The surface this binder covered, on a bacterial GNAT family N-acetyltransferase, consisted of a loop, the helix that followed it and a neighbouring strand. The binder was a 66-residue minibinder with two helices. Every structure here was computed, and so was every gain, loss or tie; nothing was measured.

The target sequence was: MDIRPARPEDADAAAAIAAVVAEEGTIGAQPPVDVAARADALRSLLAADGRGGMWVLCGDDDRDRDHGPVVGVATAVERITGVLSIAMMLLPGARGRGGGRGLLDAVLAHARATGVHKVDLEVWPDNGRAIGLYASAGFTVEGLRERHYRRRDGSLRSSLIMARRTDDGGNPDDQPDVDAS

The starting binder was: SEEEEIEEEFNEEIERLIERSIELKERGEFTPEARRQFLRQLNRAIRNYLEKLAKLNSEVAFELVQ

Co-folded model of the target and the binder:
Amino acid sequence: MDIRPARPEDADAAAAIAAVVAEEGTIGAQPPVDVAARADALRSLLAADGRGGMWVLCGDDDRDRDHGPVVGVATAVERITGVLSIAMMLLPGARGRGGGRGLLDAVLAHARATGVHKVDLEVWPDNGRAIGLYASAGFTVEGLRERHYRRRDGSLRSSLIMARRTDDGGNPDDQPDVDAS
Amino acid sequence: SEEEEIEEEFNEEIERLIERSIELKERGEFTPEARRQFLRQLNRAIRNYLEKLAKLNSEVAFELVQ
Repeated sequence: MDIRPARPEDADAAAAIAAVVAEEGTIGAQPPVDVAARADALRSLLAADGRGGMWVLCGDDDRDRDHGPVVGVATAVERITGVLSIAMMLLPGARGRGGGRGLLDAVLAHARATGVHKVDLEVWPDNGRAIGLYASAGFTVEGLRERHYRRRDGSLRSSLIMARRTDDGGNPDDQPDVDAS
Repeated sequence: SEEEEIEEEFNEEIERLIERSIELKERGEFTPEARRQFLRQLNRAIRNYLEKLAKLNSEVAFELVQ
């Protein structure tokens, strides 16, 4: 599987992923997903000036890895100066093979390269697999949006706010002791 | 599976922590200190979950090498 910056041509496939994943209840979008409207929104995101972005995970193609089907997507939007708010989703068949971490690493590399100081996201509290992925990449919980989202069945749902710094220069927890030699 | 059991236990722990924070808010006891403790407990639960997953993956890797 390969990860690359998205092109406008990827918008329909990326939007279709949201329709598939929304059926699981693991993202903000709820079925039925208006795929055409979402694809238009993704094209607008790609056309926007600033430090946001979009990346795609391409599945393997027997003949051409660069043109494999889009099986995952990550988006980043600068809603607050210096903070990229991100969302990620993968088709079920693409999970568990390092693609999610690869997308996340691409977003984090972009955040550092563009000089934003922080990346954040929201995740459902019962999505332990996603929480674990983000935590493994250095994200921590900063807050709870208590009963913030009304779902179509009338229920109210909380979300966890997770974030990490991207301006710390990759400061390690310990330093090598090689200068004593 | 053992991974699914670990994840389910983790999801239950997170739910309990969130329910506790809501109870404190309803009683007017969710002070800034209580909020800091809540976040610390959440992040500790997450670290423990990662440690359990890492141990499981290490055991699988050990078997594959042997």

On the binder's first helix, E7 formed a salt bridge with target R129, N11 hydrogen-bonded to the backbone of target D126 and G128, and K25 paired with target E146. From the second helix, R35 and N43 hydrogen-bonded to the strand's backbone. Both helices added hydrophobic packing. This binder was our first reference, meaning the best design so far, on which each new one was built and against which it was judged.

We began with I14->Y/I22->K, and the design was predicted to bind far more weakly. Binder I14 had rested on target P125, and I22 on target E146. No reliable pose emerged, so there were no new contacts to read. Tyrosine may have been too bulky beside the proline, but the mutations were not tested separately.

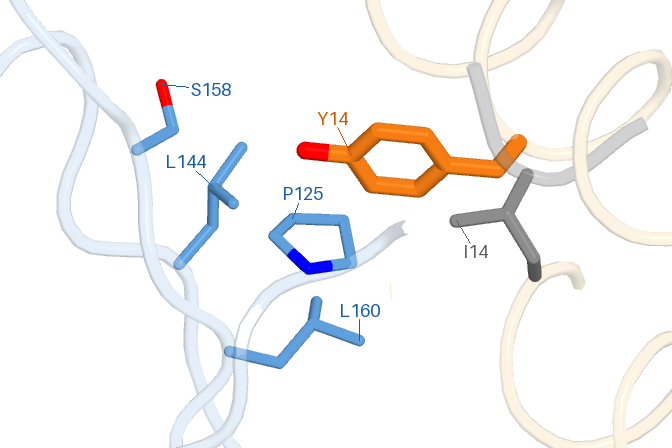
I14->Y is shown with target P125, L144, S158 and L160, with the old side chain in gray, the new one in orange and target residues in blue. Dashes in these pictures mark polar contacts in a single prediction; a bond that most other predictions lack is treated as absent in the text.

With L50->V/K55->N/E59->D, the modelled interaction stayed about the same. Binder L50 had touched target G132 and A135, while the shorter valine reached only G132. Positions 55 and 59 had no lasting contacts before or after. The pose shifted and binder F62 met target R129, perhaps offsetting the loss. We kept the reference.

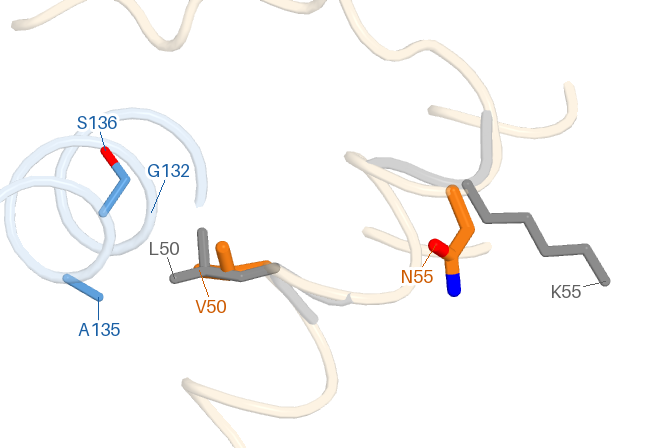
L50->V and K55->N are shown with target G132, A135 and S136.

Next, E7->D/L39->R/Y49->S underperformed badly in silico. Binder E7 had held target R129 by both side chain and backbone, L39 had lain against target E142, and Y49 had covered target G128 and G132. The design could not be placed with confidence. Shortening the acid and removing the ring plausibly loosened the hold on the target helix, though the arginine could also have contributed.

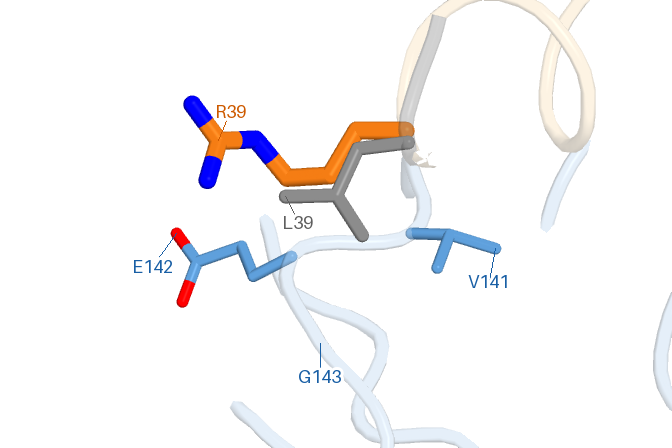
L39->R appears beside target V141, E142 and G143.

The design carrying N11->D/S21->L was predicted to bind more weakly. Binder D11 kept the hydrogen bond to target G128 but lost the one to D126, possibly because aspartate lacks asparagine's donor group. Position 21 only grazed target L144 either way. The pose moved, bringing binder L42 onto target V141 and L160, but the starting binder remained the reference.

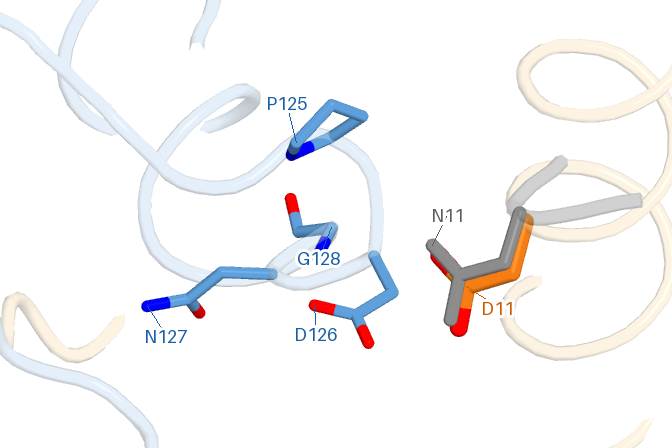
N11->D is drawn with target P125, D126, N127 and G128.

Then came E4->D/F62->D/V65->S, and the modelled interaction got stronger. Binder E4 had made no stable contact, whereas D4 formed a salt bridge with target R129. Binder E3 also settled against R129, and binder R40 against target D179. Positions 62 and 65 stayed off the interface. Better charge pairing around R129 was a reasonable explanation, although no design isolated it. All three mutations went forward in the new reference.

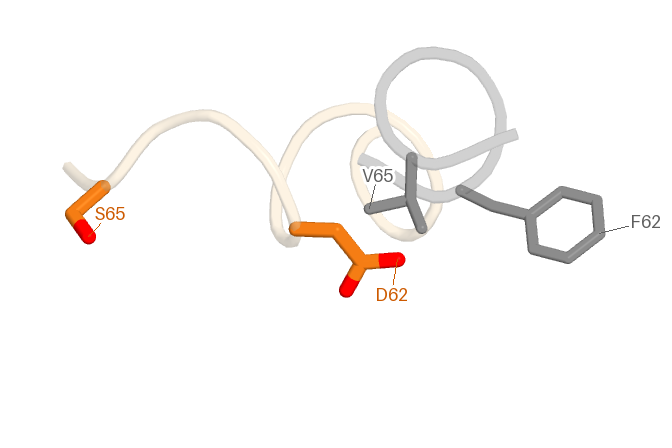
V65->S and F62->D are shown with the old binder overlaid on the new pose and no target residue near enough to draw.

L39->Y/R40->H left predicted binding essentially unchanged. Where binder L39 had touched only target E142, tyrosine spread across V141, E142, G143 and A180 and hydrogen-bonded to the backbone of L144. However, binder H40 gave up target D179, and binder R35 lost its bond to E142. Gains and losses may have cancelled, and neither mutation was kept.

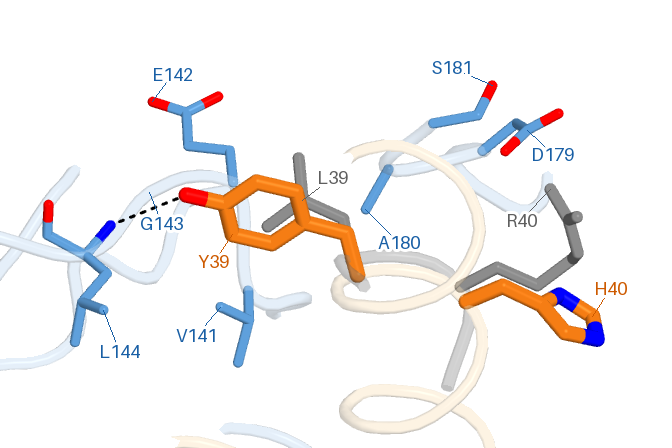
L39->Y and R40->H appear with target V141, E142, G143, L144, D179, A180 and S181.

After E3->W/I22->N/R44->N, the modelled interaction became much weaker. Binder E3 had formed a salt bridge with target R129, but tryptophan found no partner. Binder D4 lost its bridge too, and E7 its backbone bond and packing there. Binder N22 scarcely reached target E146, and position 44 lost a marginal contact with target D179. The unravelling around R129 looked like the main cost.

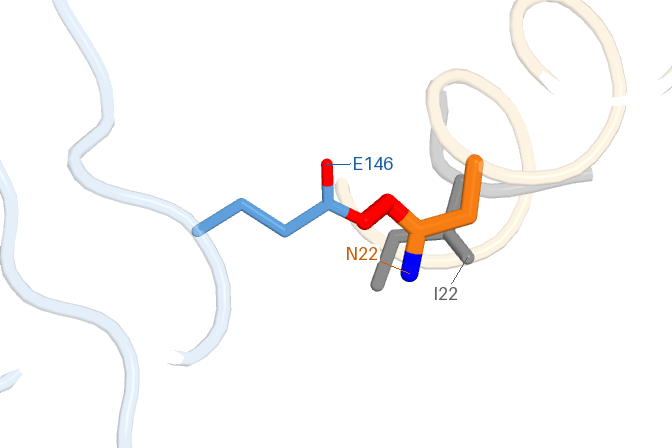
I22->N is shown beside target E146.

F10->L/N11->D/K52->E tied with the reference in silico and was set aside. Binder L10 kept target G128 but lost I131, D11 again lacked the bond to target D126, and position 52 remained out of contact. Binder E3, R40 and Y49 also lost some packing. The contacts did not explain why these losses were tolerated.

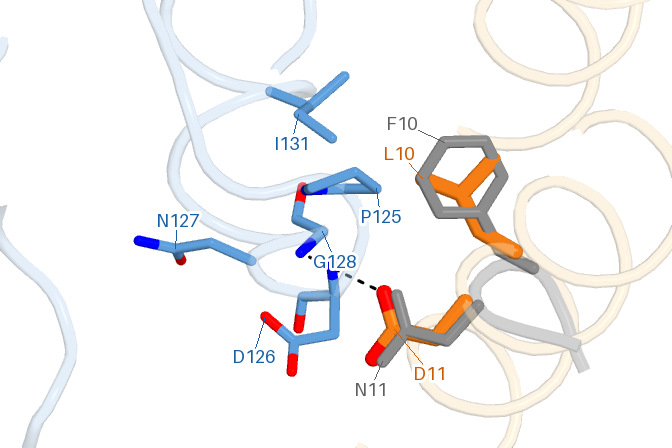
N11->D and F10->L are drawn with target P125, D126, N127, G128 and I131.

For N11->Y/F38->W/L42->F, the prediction was far weaker binding. Binder Y11 still leaned on target D126 but made neither of asparagine's hydrogen bonds, and W38 hardly reached target L144, where phenylalanine had packed. Binder F42 made fuller contact with target V141 and L160, yet binder E3, D4 and E7 each lost contacts with R129. Three larger side chains together may have disturbed how the helices sat.

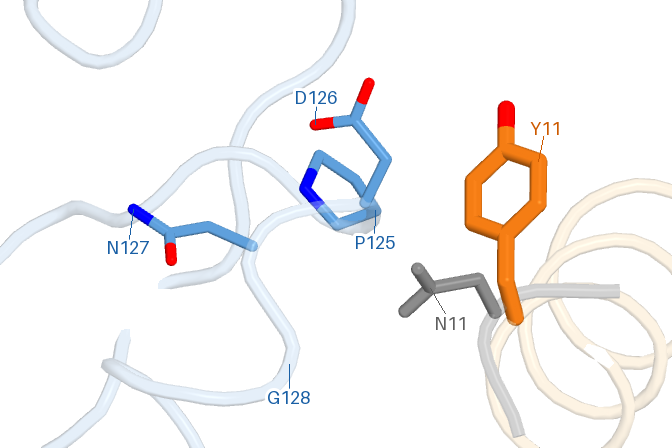
N11->Y appears with target P125, D126, N127 and G128.

The design with E3->Q/R35->T/L50->A underperformed by a wide margin in silico. Neutral Q3 lost the salt bridge to target R129, short T35 lost the bond to the backbone of target E142, and A50 left target G132 and only brushed A135. Binder R40 also came away from target D179. Each mutation removed something, so none could take the blame alone.

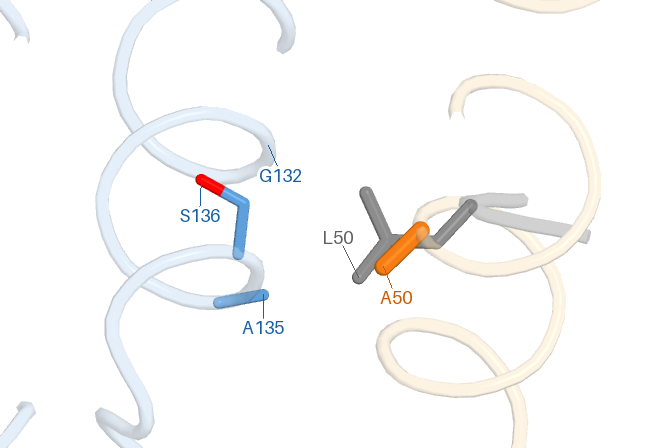
L50->A is shown with target G132, A135 and S136.

With I22->R/L64->A, the binder was predicted to bind more tightly. Binder R22 lay against target E146, as isoleucine had, position 64 stayed off the interface, and binder E3 lost its packing on target R129. A positive charge near E146 may have helped, but R22 showed no salt bridge, and lysine here had fared poorly alongside I14->Y. The cause remained uncertain, and this design became the reference.

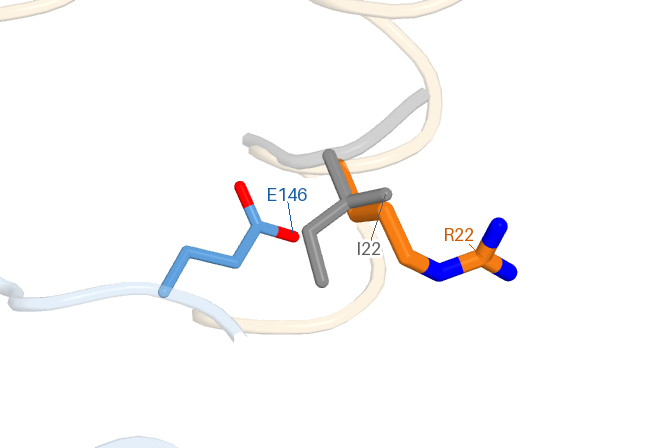
I22->R is drawn beside target E146.

A61->L/Q66->N made no appreciable difference to the modelled interaction. Both positions lay near the binder's C-terminus, and neither engaged the target before or after. The reference stood.

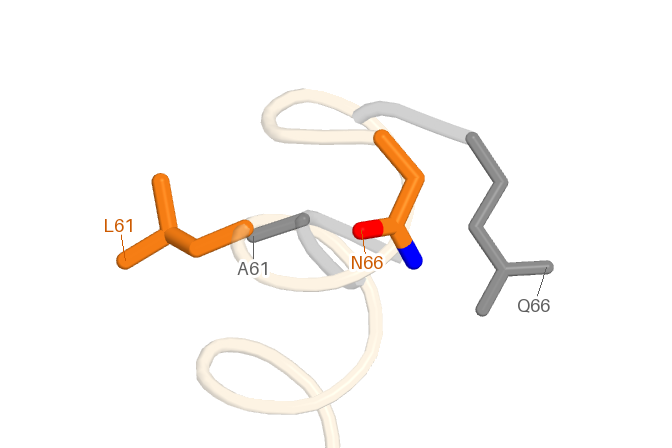
A61->L and Q66->N are shown with no target residue close enough to include.

Under N11->D/A61->L, the modelled interaction got weaker. Binder D11 touched target D126 but made neither backbone hydrogen bond, and binder E7 lost its packing on target G128. Because L61 made no contact and had just been tolerated, the aspartate was the likelier cause. Its cost seemed to depend on context, since one earlier design containing it had held level.

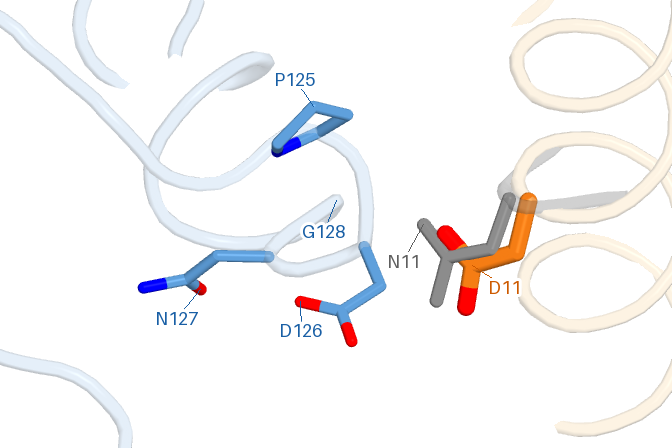
N11->D appears beside target P125, D126, N127 and G128.

F10->L/L53->M/E63->D was predicted to bind about as tightly as the reference and was not adopted. Binder L10 again kept target G128 and lost I131, while positions 53 and 63 had no steady partners. Binder R22 lost its packing on target E146, and Y49 on G128. Leucine apparently supplied enough hydrophobic surface at position 10.

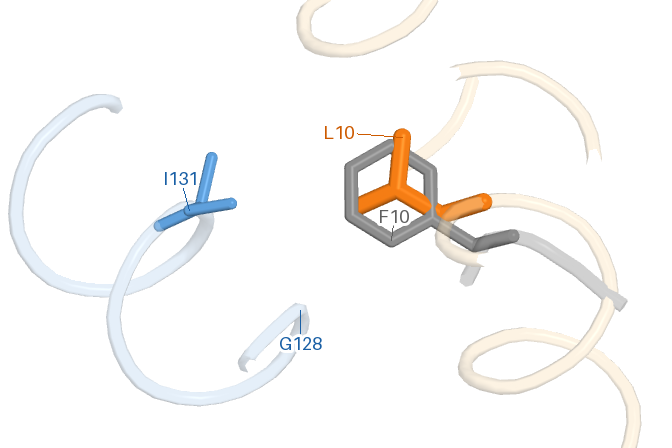
F10->L is drawn with target G128 and I131.

V60->A/E63->D/Q66->N came out level in silico, leaving the reference in place. None of these binder positions held the target in either form, although binder E3 regained its packing on target R129.

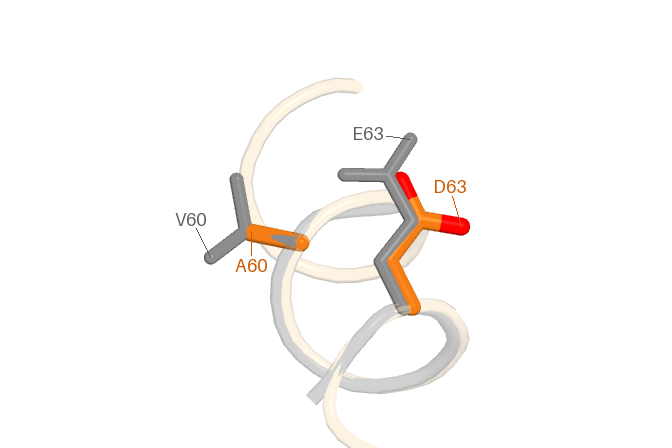
V60->A and E63->D are shown with the old binder superimposed on the new pose and no target residue within drawing range.

The best design overall therefore carried E4->D/I22->R/F62->D/L64->A/V65->S. It far outperformed the starting binder in silico, and its interface was predicted with confidence.

Its sequence was: SEEDEIEEEFNEEIERLIERSRELKERGEFTPEARRQFLRQLNRAIRNYLEKLAKLNSEVADEASQ

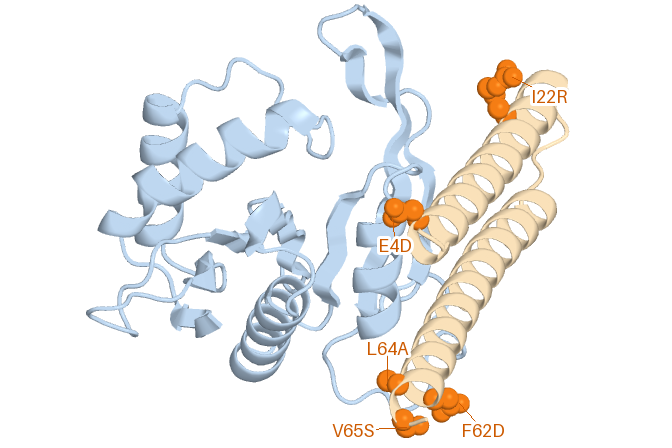
The whole final complex is shown with the target in pale blue, the binder in pale orange and side chains that differ from the start as orange spheres.

So what did this target want? The predictions favored acids at binder positions 3, 4 and 7 around target R129, and long basic side chains at 22 and 25 beside target E146. They favored asparagine at 11 for the backbone of target D126 and G128, with binder R35 and N43 bonding to the strand. Hydrophobic side chains carried the rest: binder 10, 46, 49 and 50 on the target helix, and 14, 18, 38 and 39 over target P125, L144 and E142. Leucine at 10, valine at 50 and many C-terminal mutations were tolerated. The things to avoid, all inferred from combined mutations, were thinning the acidic cluster, giving up the hydrogen bonds at 11, crowding 11, 14 or 38 with larger rings, and cutting 35, 49 or 50 down to small side chains.